# Design review: a minibinder for the PpiC domain of Bacillus anthracis foldase PrsA 2

Target sequence: KPEIKASHILVSDENEAKEIKKKLDTGASFEELAKQESQDLLSKEKGGDLGYFHSGAMTPEFETAAYKLKIGQISDPVQSPNGYHIIKLTG

Starting binder: SEKERQKIKNKFNMLFDSMERLFKKFLRGEFDEKDWELLKKVREEMFELYDEFEEEFEKELKKR

Predicted starting complex, target first:
């Protein structure tokens, strides 16, 4: 399975994830919202950037959603054991 | 409540994932001062989560 590159915004509440998706759909910067809102401390200051990863590196829920995206596409909220992700495929 | 317990669970899982990711950087020899600051922030978040857990636990005990 090929490596993909993705960014995410992680929050603990589904409604917060939905509001973030609405802002993104109206043109807000993904990277700035990640810096402002994401609870993933390790990627937050990098605008949500997770870098390249292989299948098996992330939770199944995250990977399933990420592999369905086209480059530049932003997911709807994706639930995982860590909370709710908004995922952007970048490479 | 169920929703509050789920939020606590989600935060717990995220913080453990963060610890694991930082530890892997250490094992690869890639751990630096920036990572050290992140680890301290993760520790602060863990203490805050512990306080949230205690509050929820005390509410559950008062419900009999």
């Amino acid at each position: 399975k090929p490596e993909i590159k993705a960014s995410h915004i992680l929050v603990s509440d589904e409604n917060e994830a939905k509001e973030i998706k609405k802002k993104l759909d109206t043109g807000a910067s993904f990277e700035e919202l990640a810096k402002q809102e994401s609870q993933d401390l390790l990627s937050k200051e990098k605008g949500g950037d997770l870098g390249y990863f292989h299948s098996g590196a992330m939770t199944p829920e995250f990977e399933t959603a990420a592999y369905k995206l086209k480059i530049g596409q932003i997911s709807d909220p994706v639930q995982s054991p860590n909370g709710y992700h908004i995922i952007k495929l970048t490479g | 409540s169920e929703k509050e317990r789920q939020k606590i669970k989600n935060k717990f899982n995220m913080l453990f994932d963060s610890m694991e990711r930082l530890f892997k950087k250490f094992l690869r020899g890639e751990f630096d001062e920036k990572d050290w600051e992140l680890l301290k922030k993760v520790r602060e978040e863990m203490f805050e989560l512990y306080d949230e857990f205690e509050e929820e636990f005390e509410k559950e005990l008062k419900k009999r």

The site consists mostly of loops, including target Ser12 and Asp13, Gln39 to Leu42, and Pro81 to Gly83, together with Leu10 on a strand. The starting binder meets it mainly through helix 1. Binder Lys7 lies against target Asp13, Asn10 against Asn82 and Gly83, and Met14 against Leu10 and Gln39. Binder Asn13 hydrogen-bonds to the backbone of target Pro81. Binder Arg21 forms a salt bridge with target Asp40 and joins binder Leu22 and Leu38 (helix 2) around target Leu42.

All structures and binding outcomes here are predictions, with no affinity measurements behind them. Each design mutates the incumbent, the best binder so far, and is compared with it.

## The middle of helix 1 and positions outside the interface

Met14Ile with Arg28Ser gives a better predicted binder and becomes the incumbent. Ile14 keeps the methionine's contacts with target Leu10 and Gln39 and adds Ser12 and Asn82. Binder Lys7 and Asn10 also come against Ser12, while binder Asn13 loses its packing against Pro81. Position 28, farther along helix 1, has no lasting contact in either form. A compact, branched side chain plausibly fits better between the loops, though neither mutation is tested alone.

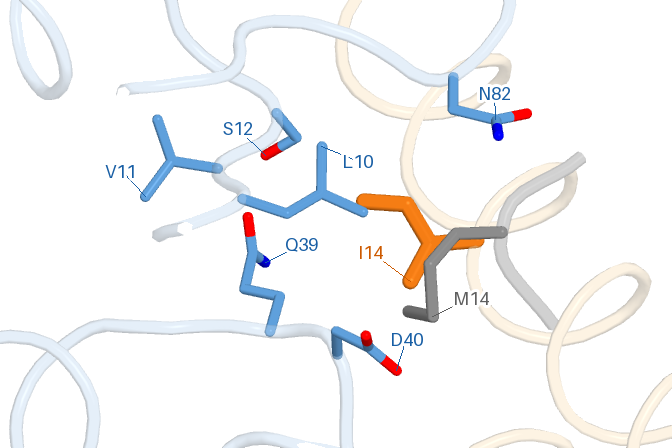
Met14Ile, with the old side chain in gray, the new in orange, and target residues including Leu10, Ser12, Gln39 and Asn82 in blue. Dashes in these pictures mark polar contacts in a single prediction; the description keeps to bonds found in a majority of the models.

Phe47Lys is predicted to be tolerated, with about the same binding, so the incumbent stays. Neither side chain at this helix 2 position engages the target. Elsewhere, binder Lys34 gains a salt bridge to target Glu45 and binder Lys7 loses contact with Ser12, changes that may offset each other.

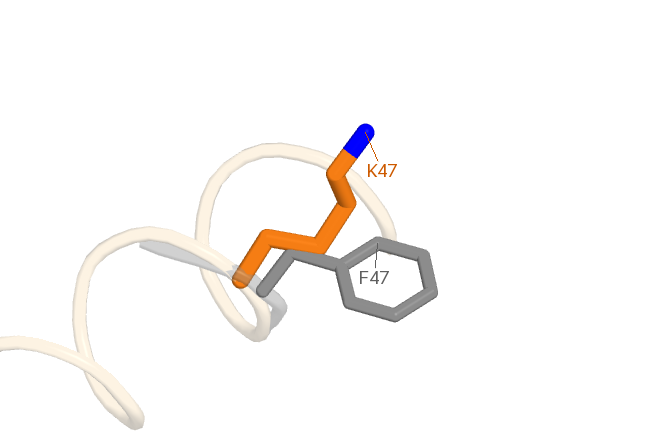
Phe47Lys, with no target residue near enough to draw.

Glu56Gln is predicted to boost binding slightly and is carried forward. It removes a negative charge from helix 2, but neither residue holds a target contact, so the contacts do not explain the small gain.

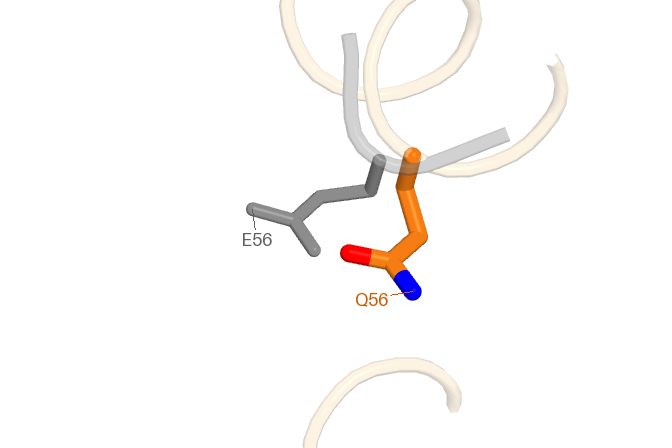
Glu56Gln, with no target residue within drawing range.

## Around target Leu41, Leu42 and Pro81

Leu38Met with Val42Asp is predicted to be severely damaging. In the incumbent's helix 2, Leu38 rests on target Leu42 and Val42 grazes target Leu41, whereas the mutant has no reliable placement. A carboxylate beside a leucine could be costly, as could a more flexible side chain at 38, and the effects cannot be separated.

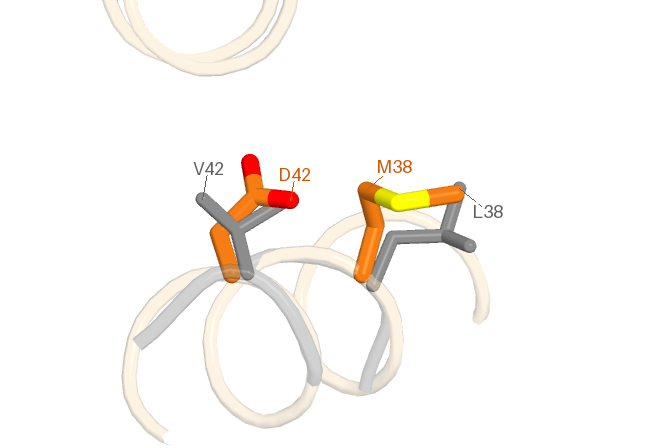
Leu38Met and Val42Asp, with the binders superimposed and no target residue near enough to draw.

Glu45Leu yields a poorer predicted binder. The helix 2 glutamate lies against target Leu41, and so does the leucine replacing it. Pairing two leucines looks attractive, and the retained contact does not explain the loss.

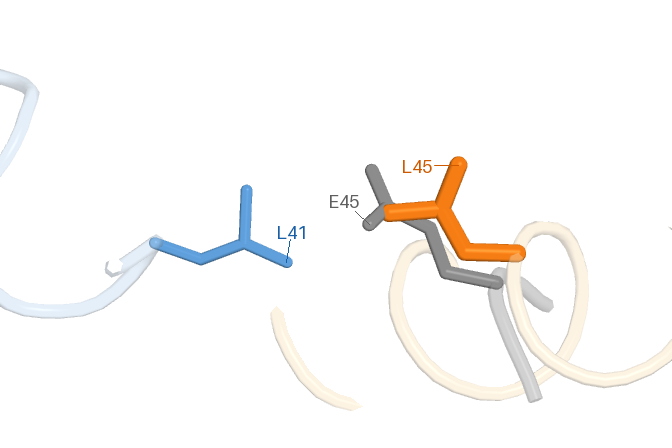
Glu45Leu beside target Leu41.

With Lys9Ile and Leu22Phe, both in helix 1, the design is far less likely to bind, by the model. Lys9 only brushes target Pro81 in the incumbent, while Leu22 sits against target Leu42. After mutation, the binding geometry is uncertain. An aromatic ring may crowd Leu42, although the lost lysine could also matter.

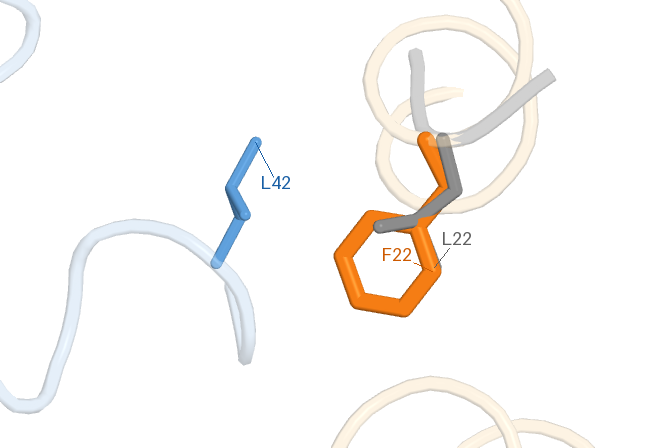
Leu22Phe beside target Leu42.

Glu45Ile is predicted to diminish binding sharply. Glutamate and leucine here both reach target Leu41, but isoleucine leaves no dependable complex. Both replacements remove a charge that may help this part of the binder, and isoleucine's β-branching, less favorable in a helix, might explain its larger penalty.

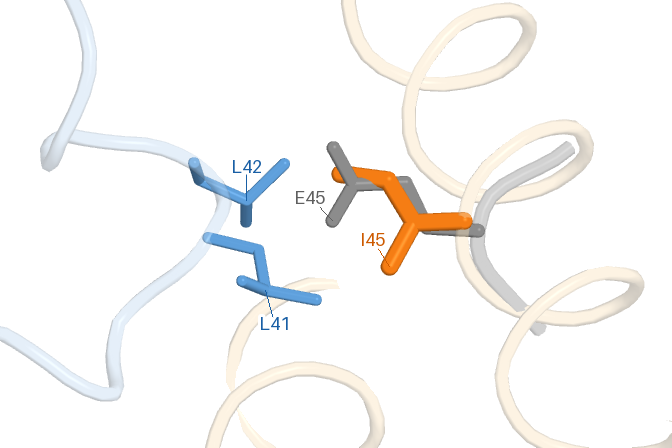
Glu45Ile near target Leu41 and Leu42, with the binders superimposed.

Asn13Leu with Val42Asp is a much poorer predicted binder, with no trustworthy docking. Leucine cannot reproduce the asparagine's side-chain hydrogen bonding to the target Pro81 backbone, and aspartate again puts charge where valine skims Leu41. Both designs containing Val42Asp fare badly, but each has another possible cause.

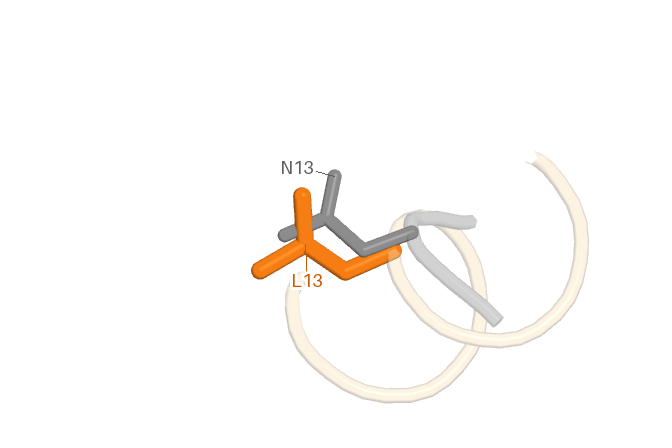
Asn13Leu, with the binders superimposed and no target residue within drawing range.

## Helix 1 across target Ser12, Gln39 and Asn82

Ile14Met with Leu15Asn is predicted to be highly damaging. The incumbent's Ile14 touches target Leu10, Ser12, Gln39 and Asn82, and its Leu15 just reaches Leu41. The mutant cannot be placed with confidence. Since the starting binder docks with Met14, the reversion seems an incomplete explanation, and asparagine at 15 may also weaken the helix or its hydrophobic packing.

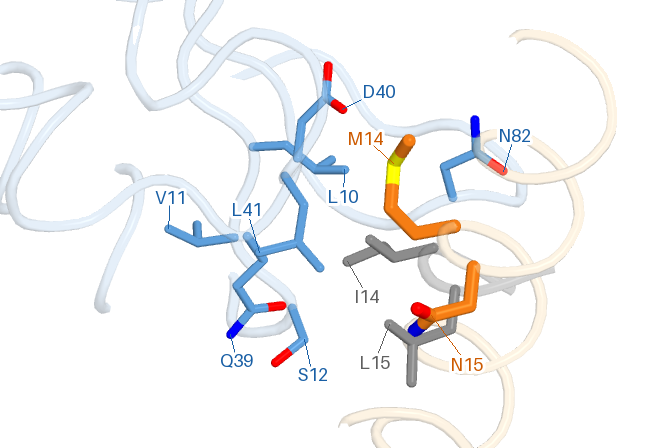
Ile14Met and Leu15Asn among target residues including Leu10, Ser12, Gln39, Leu41 and Asn82.

Ile14Leu with Glu45Met greatly diminishes predicted binding. No reliable geometry shows whether the central packing at 14 or the contact from 45 to target Leu41 survives. Leucine's different branching may fit poorly, but hydrophobic replacements at binder position 45 are already unfavorable on their own.

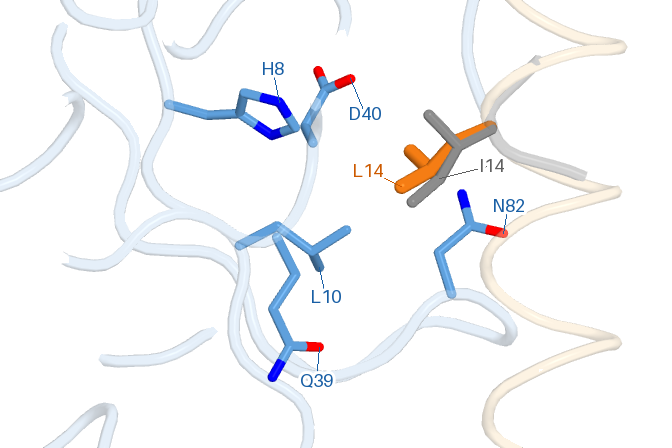
Ile14Leu near target His8, Leu10, Gln39, Asp40 and Asn82, with the binders superimposed.

The design carrying Asn10Thr and Glu45Leu is less likely to bind, by the model. Binder Asn10 hydrogen-bonds to the target Ser12 backbone and lies against Ser12, Asn82 and Gly83. Thr10 instead meets target Leu10 and Gln39 as the binder shifts, and Leu45 touches both Leu41 and Leu42. Binder Gln6 gains Ser12, and binder Lys7 and Lys11 gain Gln39, but Lys7 leaves target Asp13, Ile14 leaves Ser12, and Asn13 loses its bond to Pro81. Glu45Leu alone causes no such shift, which implicates threonine in the movement, though not necessarily in the poorer outcome.

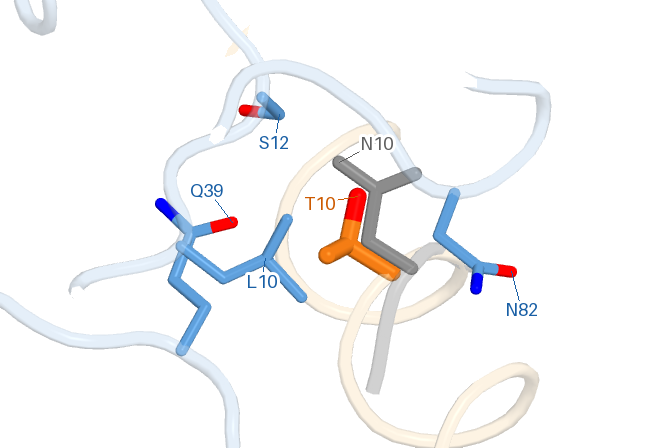
Asn10Thr near target Leu10, Ser12, Gln39 and Asn82, with the binders superimposed.

Ser18Met is predicted to be damaging. The small helix 1 serine lightly touches target Asp40, Leu41 and Leu42, and with methionine the binder's position becomes uncertain. There may be too little room beneath this loop for a long side chain.

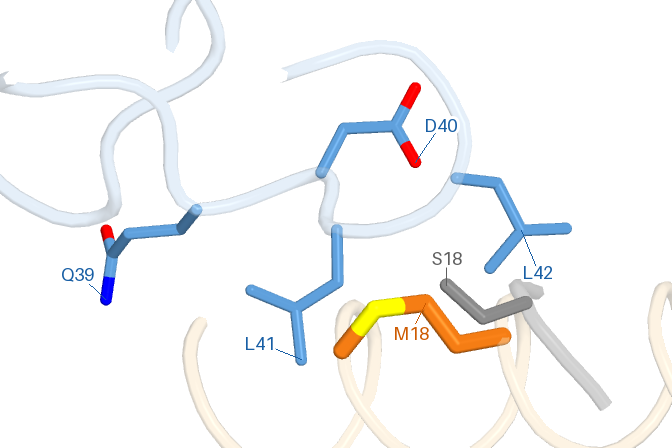
Ser18Met beside target Gln39, Asp40, Leu41 and Leu42.

Asn10Ser with Asp17Ser makes a far poorer predicted binder, without a well-defined complex. Serine may be too short to keep the asparagine's bond to the target Ser12 backbone while also reaching Asn82 and Gly83. Binder Asp17 only grazes Asn82, but its replacement may share the blame.

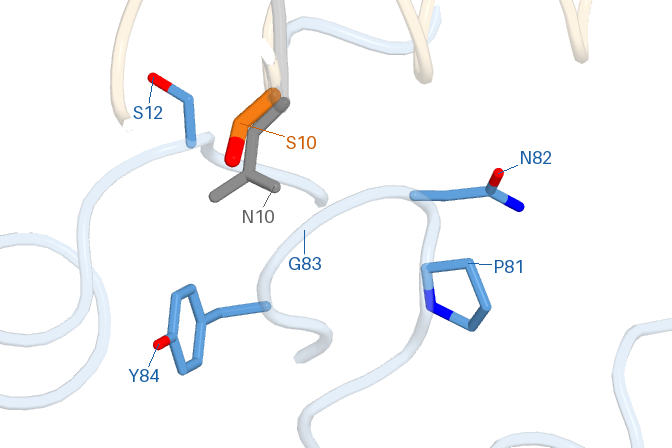
Asn10Ser with target Ser12, Pro81, Asn82, Gly83 and Tyr84.

Asn13Ile with Glu45Phe is much less likely to bind, by the model, and its placement is unresolved. Isoleucine gives up the hydrogen bond to target Pro81, while phenylalanine replaces the charged residue beside Leu41. Both hydrophobic substitutions at 13 accompany large losses, consistent with a useful amide there, but neither is isolated.

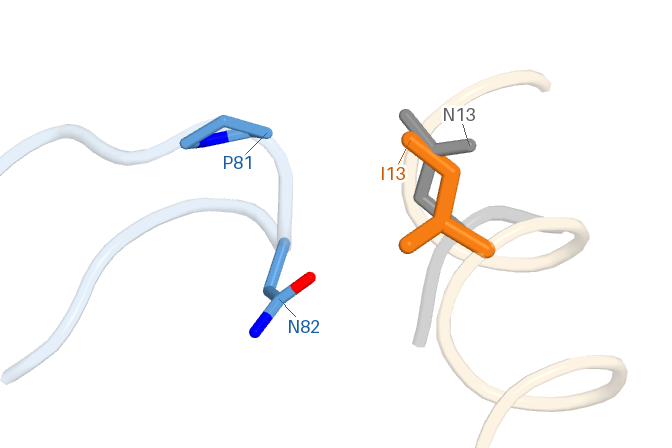
Asn13Ile beside target Pro81 and Asn82.

## Target Leu42 and the approach to the binder's turn

Leu38Tyr is predicted to diminish binding severely. The helix 2 leucine rests on target Leu42, whereas the tyrosine design finds no convincing fit. This single mutation suggests that a bulky ring with a polar tip suits the patch poorly, and a preference for leucine would also fit the earlier design containing Leu38Met.

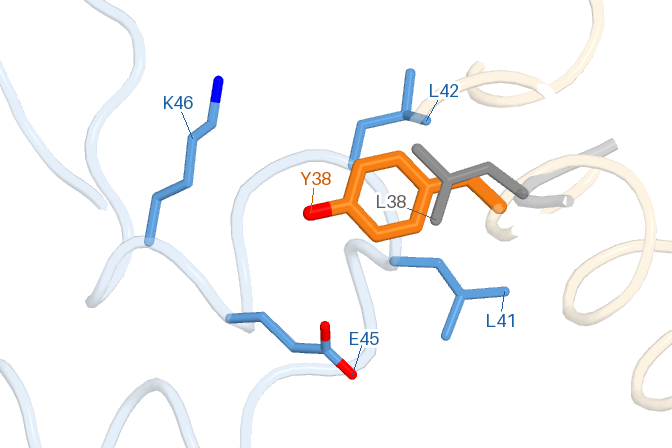
Leu38Tyr with target Leu41, Leu42, Glu45 and Lys46.

Lys25Leu is a poorer predicted binder. Lys25, late in helix 1, has no persistent target contact, yet the mutant's docking is uncertain. The contacts offer no explanation.

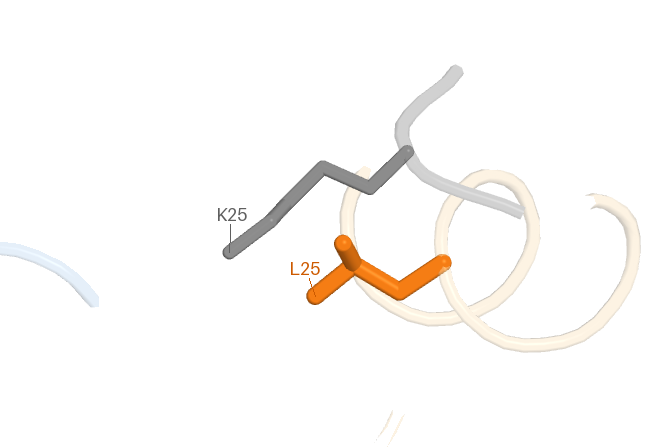
Lys25Leu, with no target residue close enough to show.

## The ends of the interface and its center

Lys3Arg with Gln6Glu is predicted to be advantageous, and both enter the incumbent. Neither original residue, early in helix 1, engages the target steadily. Arg3 now forms a salt bridge with target Asp13, and Glu6 hydrogen-bonds to target Gln79 and Tyr84. Arginine's long reach suits an acidic partner, and a carboxylate readily accepts hydrogen bonds from amide and hydroxyl groups. Either mutation or both may supply the gain.

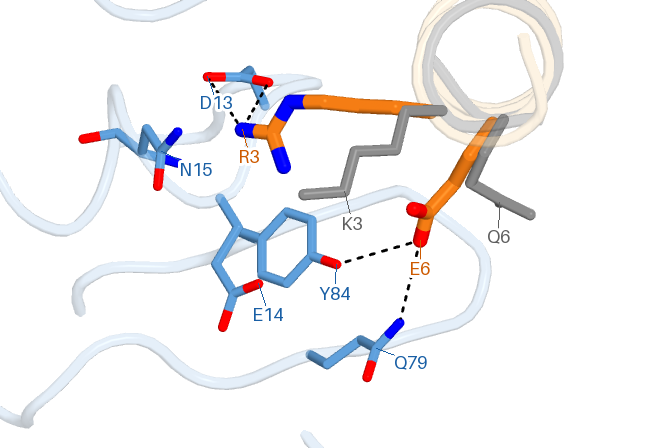
Lys3Arg and Gln6Glu with target Asp13, Glu14, Asn15, Gln79 and Tyr84.

Lys34Tyr with Leu49Thr is predicted to boost binding, giving a new incumbent. Both sit in helix 2, where neither original residue has a stable target contact. Tyr34 just brushes target Glu45, and Thr49 remains unengaged. So faint a contact does not clearly account for the improvement.

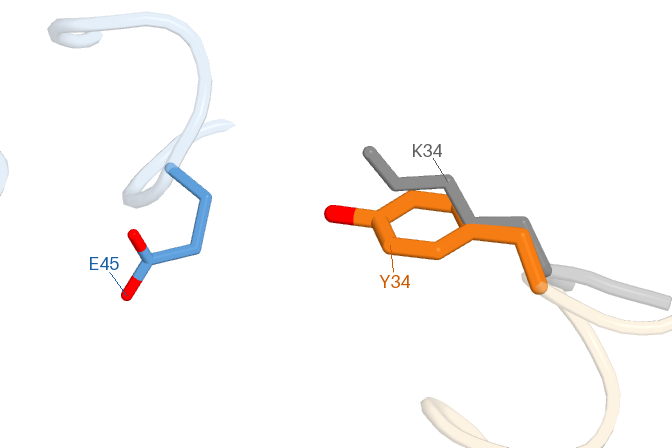
Lys34Tyr beside target Glu45.

Arg3Thr with Ile14Lys is predicted to be very damaging and leaves no credible docking. Threonine cannot keep the salt bridge to target Asp13, and lysine brings a charge where isoleucine nestles among target Leu10, Ser12, Gln39 and Asn82. Burying that charge is probably costly, though the two penalties cannot be told apart.

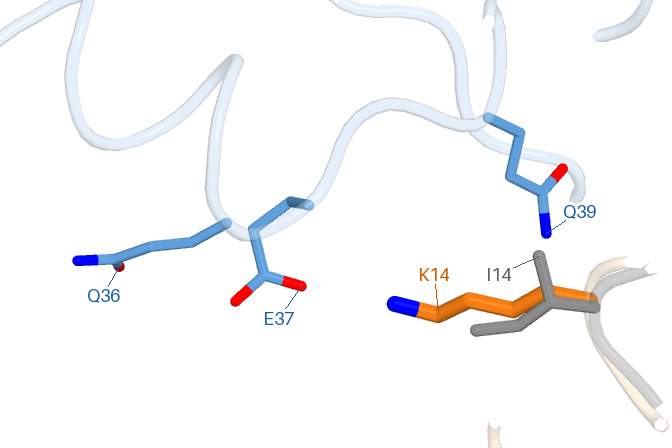
Ile14Lys near target Gln36, Glu37 and Gln39, with the binders superimposed.

## The whole interface

The best design overall is: SEREREKIKNKFNILFDSMERLFKKFLSGEFDEYDWELLKKVREEMFETYDEFEEQFEKELKKR

It carries Lys3Arg, Gln6Glu, Met14Ile, Arg28Ser, Lys34Tyr, Leu49Thr and Glu56Gln. It is a far better predicted binder than the start, with moderate confidence in the modelled interface.

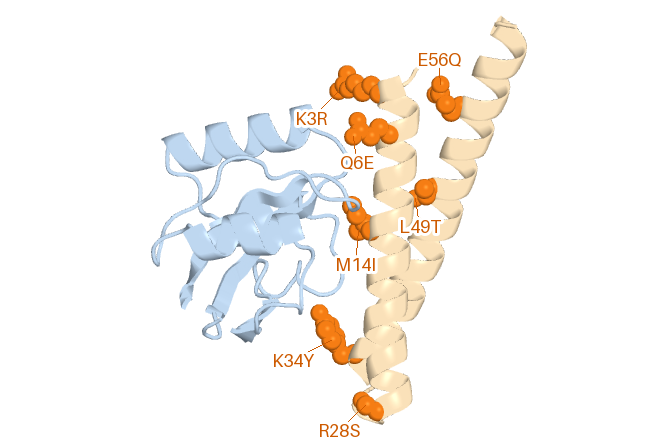
The final complex, with the target in pale blue, the binder in pale orange, and side chains that differ from the start as orange spheres.

The predictions favor a compact hydrophobic center on helix 1, with Ile14 against target Leu10, Ser12, Gln39 and Asn82. Beside it, they favor the amides of binder Asn10 and Asn13, which bond to the target backbone at Ser12 and Pro81. At one end, binder Arg3 and Glu6 supply charged partners for target Asp13 and for Gln79 and Tyr84, respectively. At the other, binder Leu22 and Leu38 provide aliphatic packing around target Leu42, while Arg21, never mutated here, pairs with target Asp40.

Single mutations argue against tyrosine at binder position 38, methionine at 18, leucine at 25, and leucine or isoleucine in place of binder Glu45. On the weaker evidence of paired mutations, the predictions also disfavor charge at binder positions 14 and 42, a polar residue at 15, an aromatic ring at 22, and loss of the asparagine at 10 or 13.